# Fitting a helical minibinder to YbeY

An aspartate sits on a strand of the endoribonuclease YbeY from Eubacteriales, a charged side chain among the aromatic and aliphatic residues of the site targeted here. A 75-residue minibinder was varied against this surface. Structures and outcomes alike were computed, with each change in binding reflecting how a prediction rated the interface rather than a measurement.

Target sequence: MKHAIYFQNRQKVVSITPAIRALVRRAVAETLREEAFPHPAEISVSFVDSEEIHALNLSYRGKDKPTDVLSFPMAREEEAGDIDPGNGAVLLGDIVICAEKAISQAQEYGHSPEREFAFLAVHSTLHLLGYDHESAAEDEVYMNQTQEKILTKIGATRT

Starting binder: SDARVEALLRQFRRVVARGPDPDKMVMRLAGMRRILRALERIDSPEAAAGRREVRAALRRLYEERREQRRRDERR

Predicted complex (target, then binder):
């Protein structure tokens, strides 16, 4: 299945290499496959700095601090109006990754920057699909297990 | 009418009235998404109509981004 995964780099503090983009693309696609998403999906991934994600986090969640990632899902849809007629993809929404936080978290957790970007991409895609670890303990366990399974499949191991 | 819904729609219309700014598209999406989430917590006909209005604006923004990507690809 061919998904429409778009990238935008809006920051200059961290190098967003082709390897990072390729691994993030695989992370998103594998999450959709693992969750048996039945259509091509449209997802936009933006890499931003701490200042931009701080403003977004304040605007979207009311939290006056930076964060590592934000997901902006489309509202639940009962209409087919969100399909791109050019490629048939269903719009799932936007993922916004703080590049600086990904690097600092990779260092803190002792794994590669590539693995951390991939983890944030898997985590965010599950949120776009409707999982919410804050409202259901079952979602948290499922998300943790599924995230590790996917990262192993795409070769983004802890080492 | 529901004063909560009216206040949310006033905020939404201010977001729309500022006009397009490609460099702030993600911030506009975030603002519209926040308003939509707040409307989703209100069970009234006014909130349902407001949700449809905000969703329509979100679809237009995504379509504008799709069209811009198509123009960029043709270059």
């Amino acid at each position: 299945m061919k998904h429409a995964i778009y990238f935008q780099n809006r920051q200059k503090v961290v190098s967003i290499t082709p390897a990072i983009r390729a691994l993030v693309r695989r992370a998103v696609a594998e999450t959709l496959r693992e969750e048996a998403f039945p259509h091509p999906a449209e997802i936009s991934v933006s890499f931003v700095d701490s200042e931009e994600i701080h403003a977004l986090n304040l605007s979207y969640r009311g939290k006056d601090k930076p964060t590592d990632v934000l997901s902006f899902p489309m509202a639940r849809e009962e209409e087919a109006g969100d399909i791109d007629p050019g490629n048939g993809a269903v719009l799932l929404g936007d993922i916004v990754i703080c590049a600086e936080k990904a690097i600092s978290q990779a260092q803190e957790y002792g794994h590669s920057p590539e693995r951390e970007f991939a983890f944030l991409a898997v985590h965010s895609t599950l949120h776009l699909l409707g999982y919410d670890h804050e409202s259901a303990a079952e979602d948290e366990v499922y998300m943790n297990q599924t995230q590790e399974k996917i990262l192993t499949k795409i070769g983004a191991t802890r080492t | 009418s529901d004063a909560r819904v009216e206040a949310l729609l006033r905020q939404f219309r201010r977001v729309v009235a500022r006009g397009p700014d490609p460099d702030k598209m993600v911030m506009r999406l975030a603002g519209m998404r926040r308003i939509l989430r707040a409307l989703e917590r209100i069970d009234s006909p006014e909130a349902a109509a407001g949700r449809r209005e905000v969703r329509a604006a979100l679809r237009r923004l995504y379509e504008e981004r799709r069209e811009q990507r198509r123009r960029d690809e043709r270059r």

In the starting model, the binder's second helix lay against the target's L56, Y60 and F72. Its third helix met that aspartate, D94, and reached other target carboxylates with a row of arginines. Each trial modified the baseline, meaning the best design so far, and substitutions were carried forward only where noted.

## The third helix's arginines and the aromatic patch

In trial 1, predicted binding by the R66M variant trailed that of the baseline. R66 had formed a salt bridge with the target's E42, which uncharged methionine cannot do. That loss is a plausible cause, though the variant could not be placed reliably on the target.

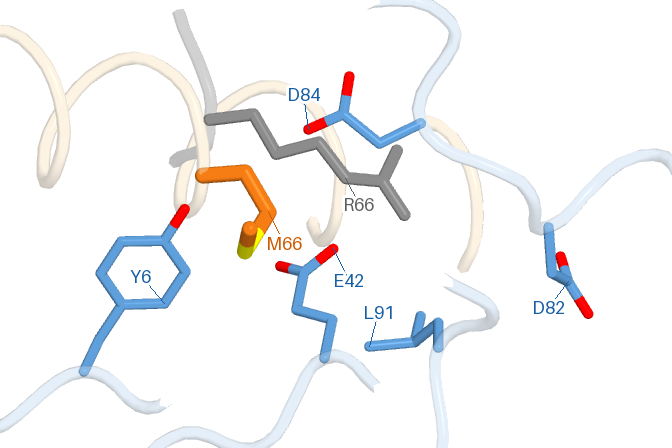
R66M laid onto the earlier pose, with the old side chain gray, the new one orange and target residues, including E42 and D84, blue. Each close-up shows one of several predicted models, with close polar atoms joined by dashes; the description keeps to bonds found in a majority of the models.

With R33W, L36Y and Y62R in place, modelled binding in trial 2 was weaker than the baseline's. R33 had hydrogen-bonded to the backbone of target P73, and Y62 to target D94, while L36 only grazed target A75. The new arrangement was uncertain, and no single substitution can be blamed.

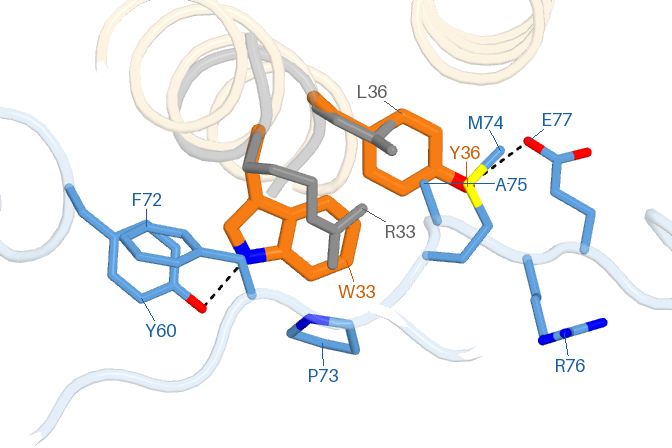
R33W and L36Y near target Y60, F72, P73 and A75.

When trial 3 made R69H, predicted binding went down. The arginine had rested against target Y6 and paired with E42. Histidine is shorter and mostly neutral, so it probably could not do both, although its placement was unresolved.

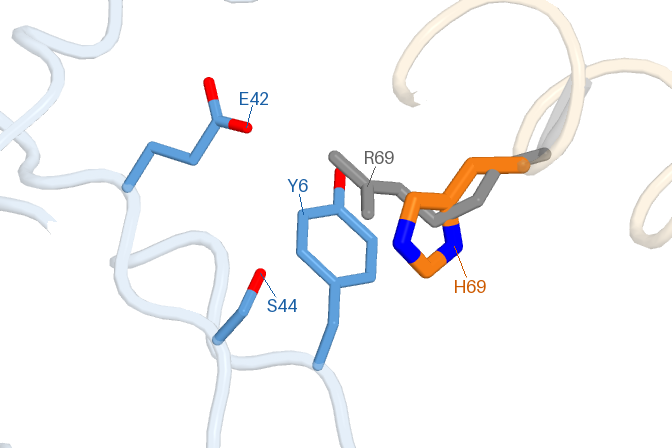
R69H laid onto the earlier pose, beside target Y6, E42 and S44.

Relative to the baseline, A30L, R33F and Y62R made a poorer predicted binder in trial 4. A30 and R33 had both touched target F72, and Y62 had leaned on target M74 and L91. No dependable structure emerged. Y62R was common to this trial and trial 2, but was never tested alone.

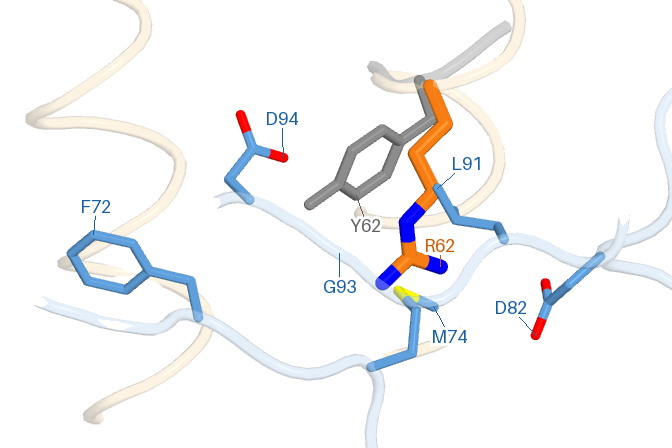
Y62R laid onto the earlier pose, near target M74, L91 and D94.

## Along the target's helix

When G31E was introduced in trial 5, computed binding improved greatly, and this became the baseline. Like the glycine, the glutamate only brushed target S59, although binder M27 gained contact with that serine. The contacts hardly explain so large a gain; replacing a flexible glycine may have steadied the second helix.

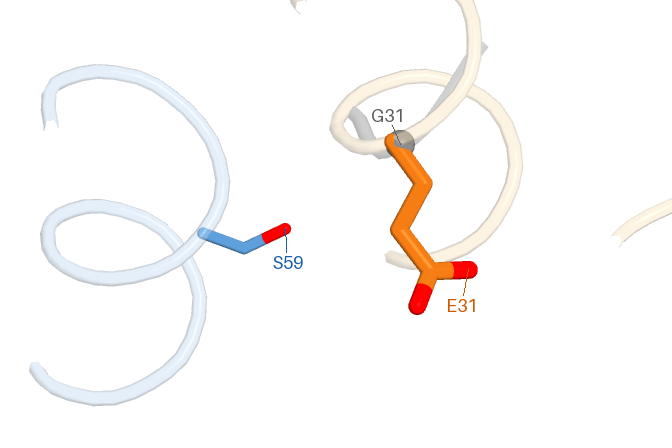
G31E beside target S59.

Predicted binding by the M27L variant fell behind the baseline in trial 6. Methionine had stretched across target A55, L56 and S59, whereas leucine reached only L56. The longer, unbranched chain seemed better suited to this surface.

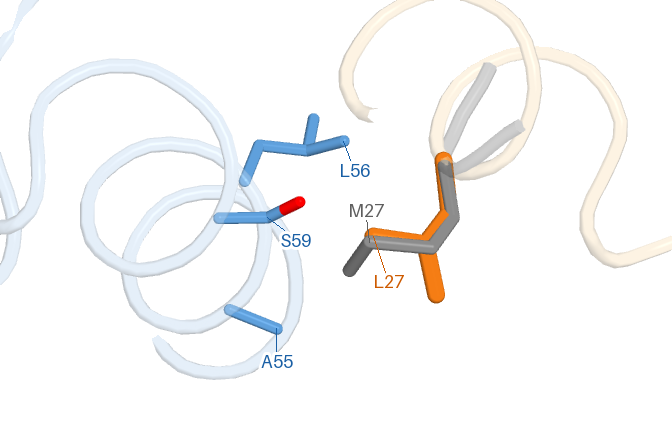
M27L facing target A55, L56 and S59.

## Around the strand carboxylates

With Y62W in place, modelled binding in trial 7 was far weaker. Tryptophan touched more of the target but traded the hydrogen bond to D94 for one to E42, and binder R65 lost its bond to target S44. The larger ring may have disturbed the polar network around it.

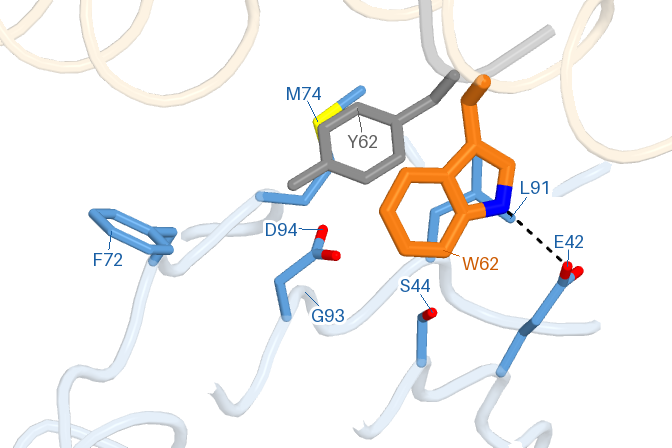
Y62W among target E42, L91, G93 and D94.

Making L29V, E40R and R66Q in trial 8 sent predicted binding sharply down. L29 had skimmed target D94, E40 had no lasting partner, and R66 had bridged to target E42. Losing that charge pair would echo trial 1, but the combined changes and an unreliable structure left the cause open.

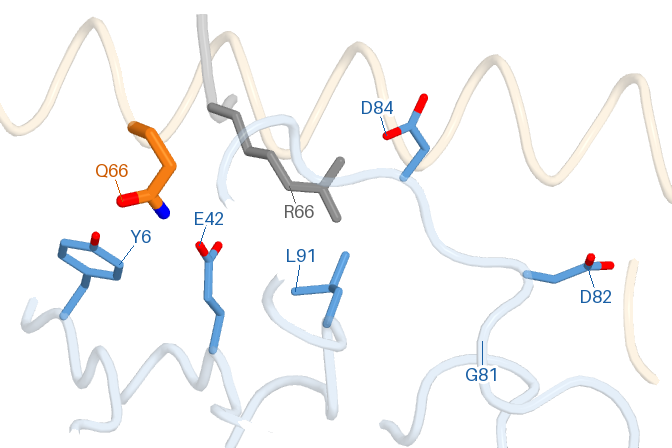
R66Q near target E42 and D84.

Relative to the baseline, Y62E gave a far poorer predicted binder in trial 9. Glutamate still touched target L91, but it lost the hydrogen bond to D94 and put negative charge near both E42 and D94. Repulsion probably compounded the loss of the tyrosine ring.

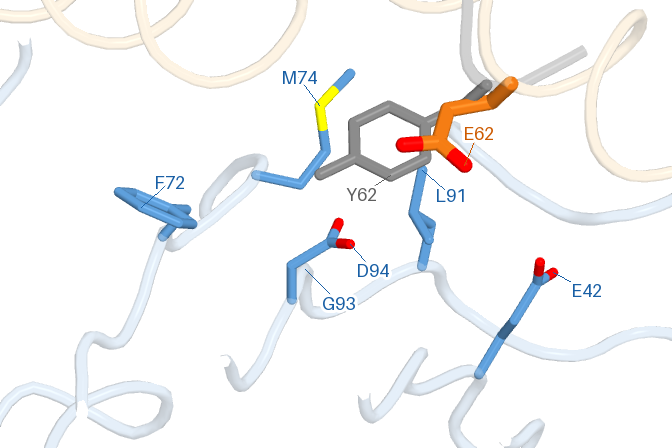
Y62E near target E42, L91 and D94.

## Beside the target's aromatic rings

When R33T entered the baseline in trial 10, computed binding improved, and the substitution was kept. Threonine stayed against target Y60, F72 and P73, while binder R37 left Y60 and took over the hydrogen bond to P73's backbone. Binder R55 also paired with target E79, and R59 bonded to the backbone of target G81. A compact side chain may have let these arginines settle more favorably.

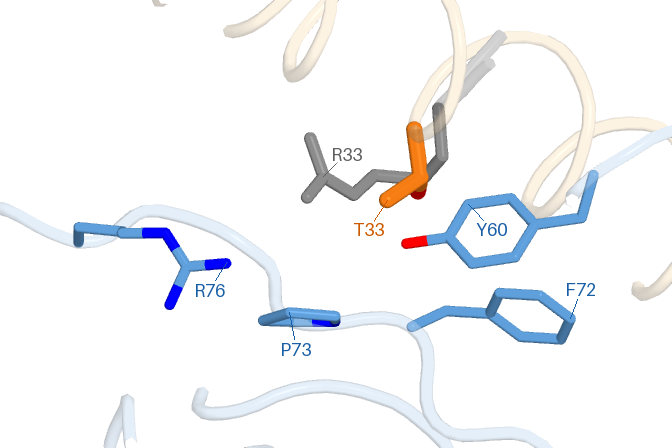
R33T against target Y60, F72 and P73.

In trial 11, predicted binding by the R34A variant resembled that of the baseline, which stayed unchanged. Alanine gave up a hydrogen bond to the backbone of target S59 but still touched Y60, and binder R69 gained a bond to target S44. The long side chain appeared dispensable.

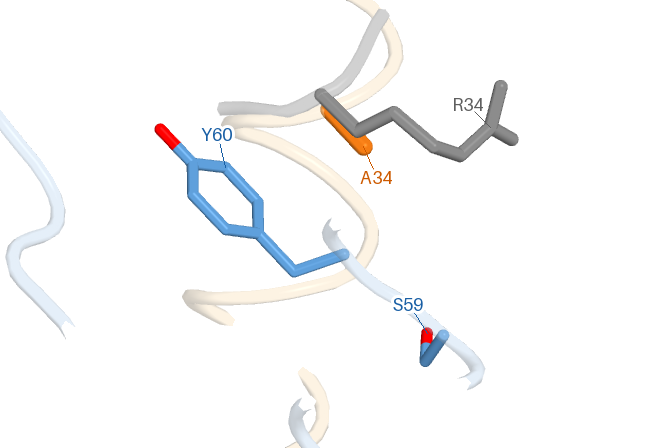
R34A beside target S59 and Y60.

## The acidic loop

With E31T, R59Y and R65T in place, modelled binding in trial 12 was far weaker. These removed the glutamate from trial 5 and two arginines, R59 paired with target D82 and R65 with target D94. Any of the changes could have mattered, and the variant's position was uncertain.

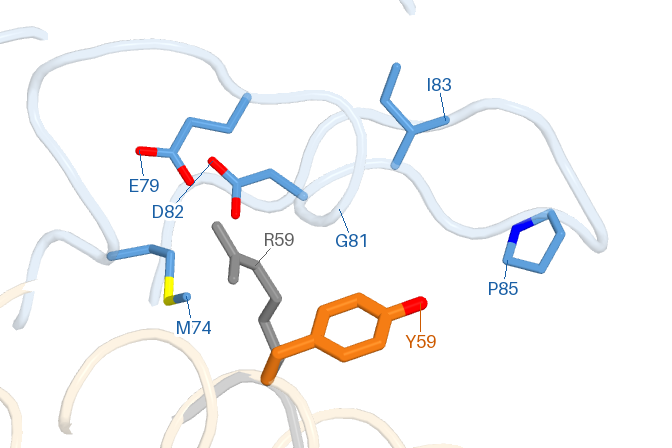
R59Y laid onto the earlier pose, near target G81 and D82.

Making R59E alone in trial 13 lowered predicted binding. Glutamate found target M74, but the bond to G81's backbone disappeared and the salt bridge with D82 became a meeting of like charges. This target loop probably prefers a positive partner.

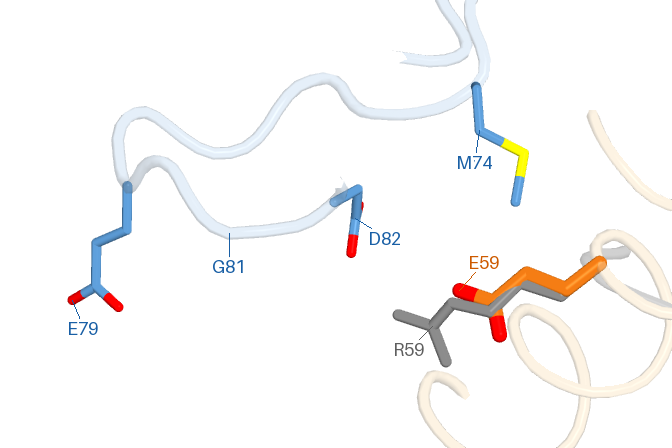
R59E near target M74, G81 and D82.

## The strand surface and its borders

Compared with the baseline, A30Y made a much poorer predicted binder in trial 14. Alanine had nestled against target Y60 and F72. Tyrosine reached target L56 and V96 and hydrogen-bonded to D94, but binder D23 lost its backbone bond to target R10, and V26 left L56. The bulky ring may have levered that end of the helix away.

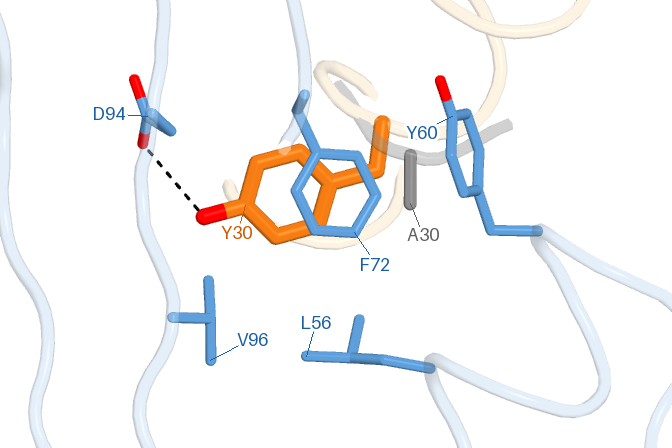
A30Y among target L56, F72, D94 and V96.

When D23P, R65M and R66E were introduced in trial 15, computed binding weakened greatly. D23 had bonded to target R10, R65 to target S44 and D94, and R66 to target E42 and D84. Removing one positive charge and reversing another probably suited this acidic surface badly, but proline could also have altered the binder's loop. No trustworthy structure settled the matter.

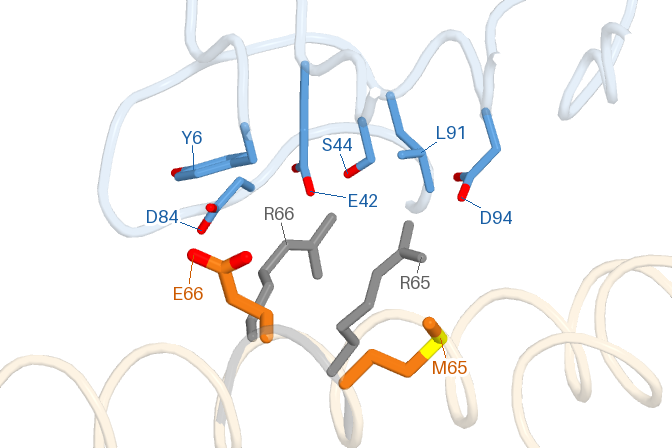
R65M and R66E laid onto the earlier pose, near target E42, S44, D84 and D94.

Predicted binding by the variant with R37V, R55V and R66Y trailed far behind the baseline in trial 16. The arginines had held, respectively, the target's P73 backbone, E79, and both E42 and D84. None of the replacements can form salt bridges, though their separate effects and positions remained unknown.

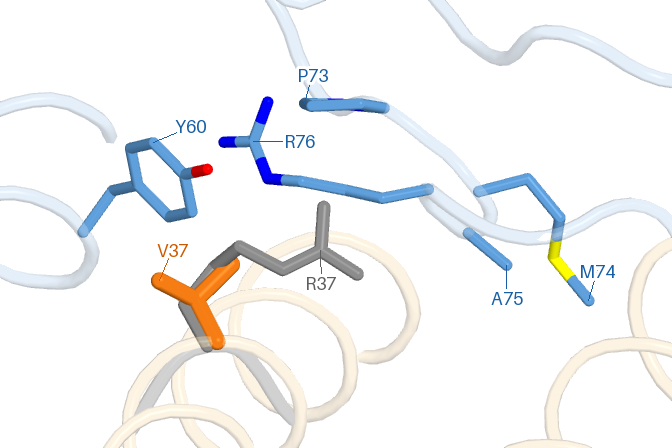
R37V laid onto the earlier pose, beside target P73 and R76.

With L29Q in place, modelled binding in trial 17 was much weaker. Glutamine pressed against target D94, which leucine had only grazed. Some contacts appeared elsewhere, but binder R65 lost its bond to target S44 and R66 drew back from target D84. Partly burying a polar amide may have been costly; the contacts alone do not explain the size of the drop.

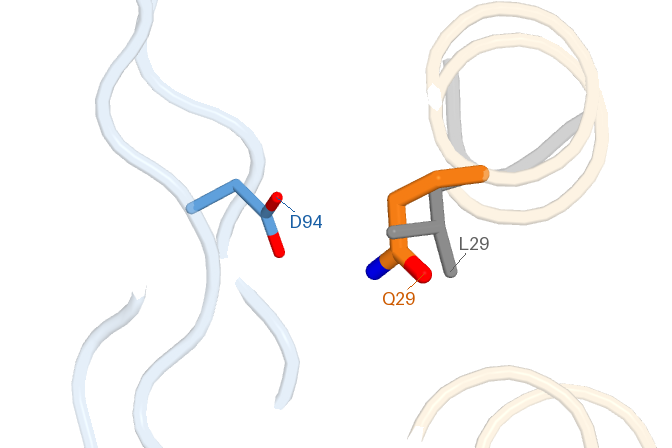
L29Q beside target D94.

Making R18Q, V26L and R34A in trial 18 raised predicted binding, and all three were kept. Valine had touched only target L56, whereas leucine also reached R10, S46 and V96, and binder L29 settled against target F72 and D94. Position 18 had no lasting target contact, and R34A alone had changed little. That points toward V26L, though no variant isolated it.

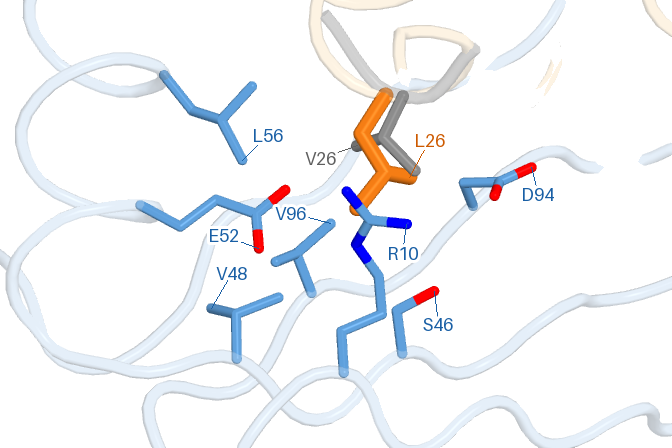
V26L among target R10, S46, L56 and V96.

## The whole interface

The best design came from trial 18 and carried R18Q, V26L, G31E, R33T and R34A. It was predicted to bind far better than the start, with a confidently modelled interface.

Final binder: SDARVEALLRQFRRVVAQGPDPDKMLMRLAEMTAILRALERIDSPEAAAGRREVRAALRRLYEERREQRRRDERR

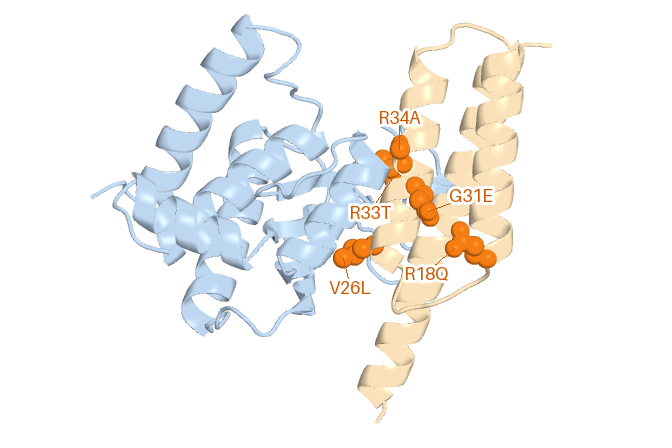
The final complex, with the target pale blue, the binder pale orange and side chains that differ from the start as orange spheres.

On the binder's second helix, the predictions favored hydrophobic side chains at 26, 27 and 29, covering the target's L56, F72 and V96, with methionine preferred to leucine at 27. They favored small residues facing the target's aromatic rings, alanine at 30 and threonine at 33, and tolerated alanine at 34. At the edge, glutamate far outperformed glycine at 31.

On the third helix, they favored tyrosine at 62, hydrogen-bonded to target D94, and arginines at 59, 66 and 69, facing target D82, E42, D84 and Y6. Binder R37, R55 and R65 also made polar contacts, but were replaced only in combinations. The predictions argued against bulkier rings at 30 or 62, a polar amide at 29, and negative charge beside the target's carboxylates.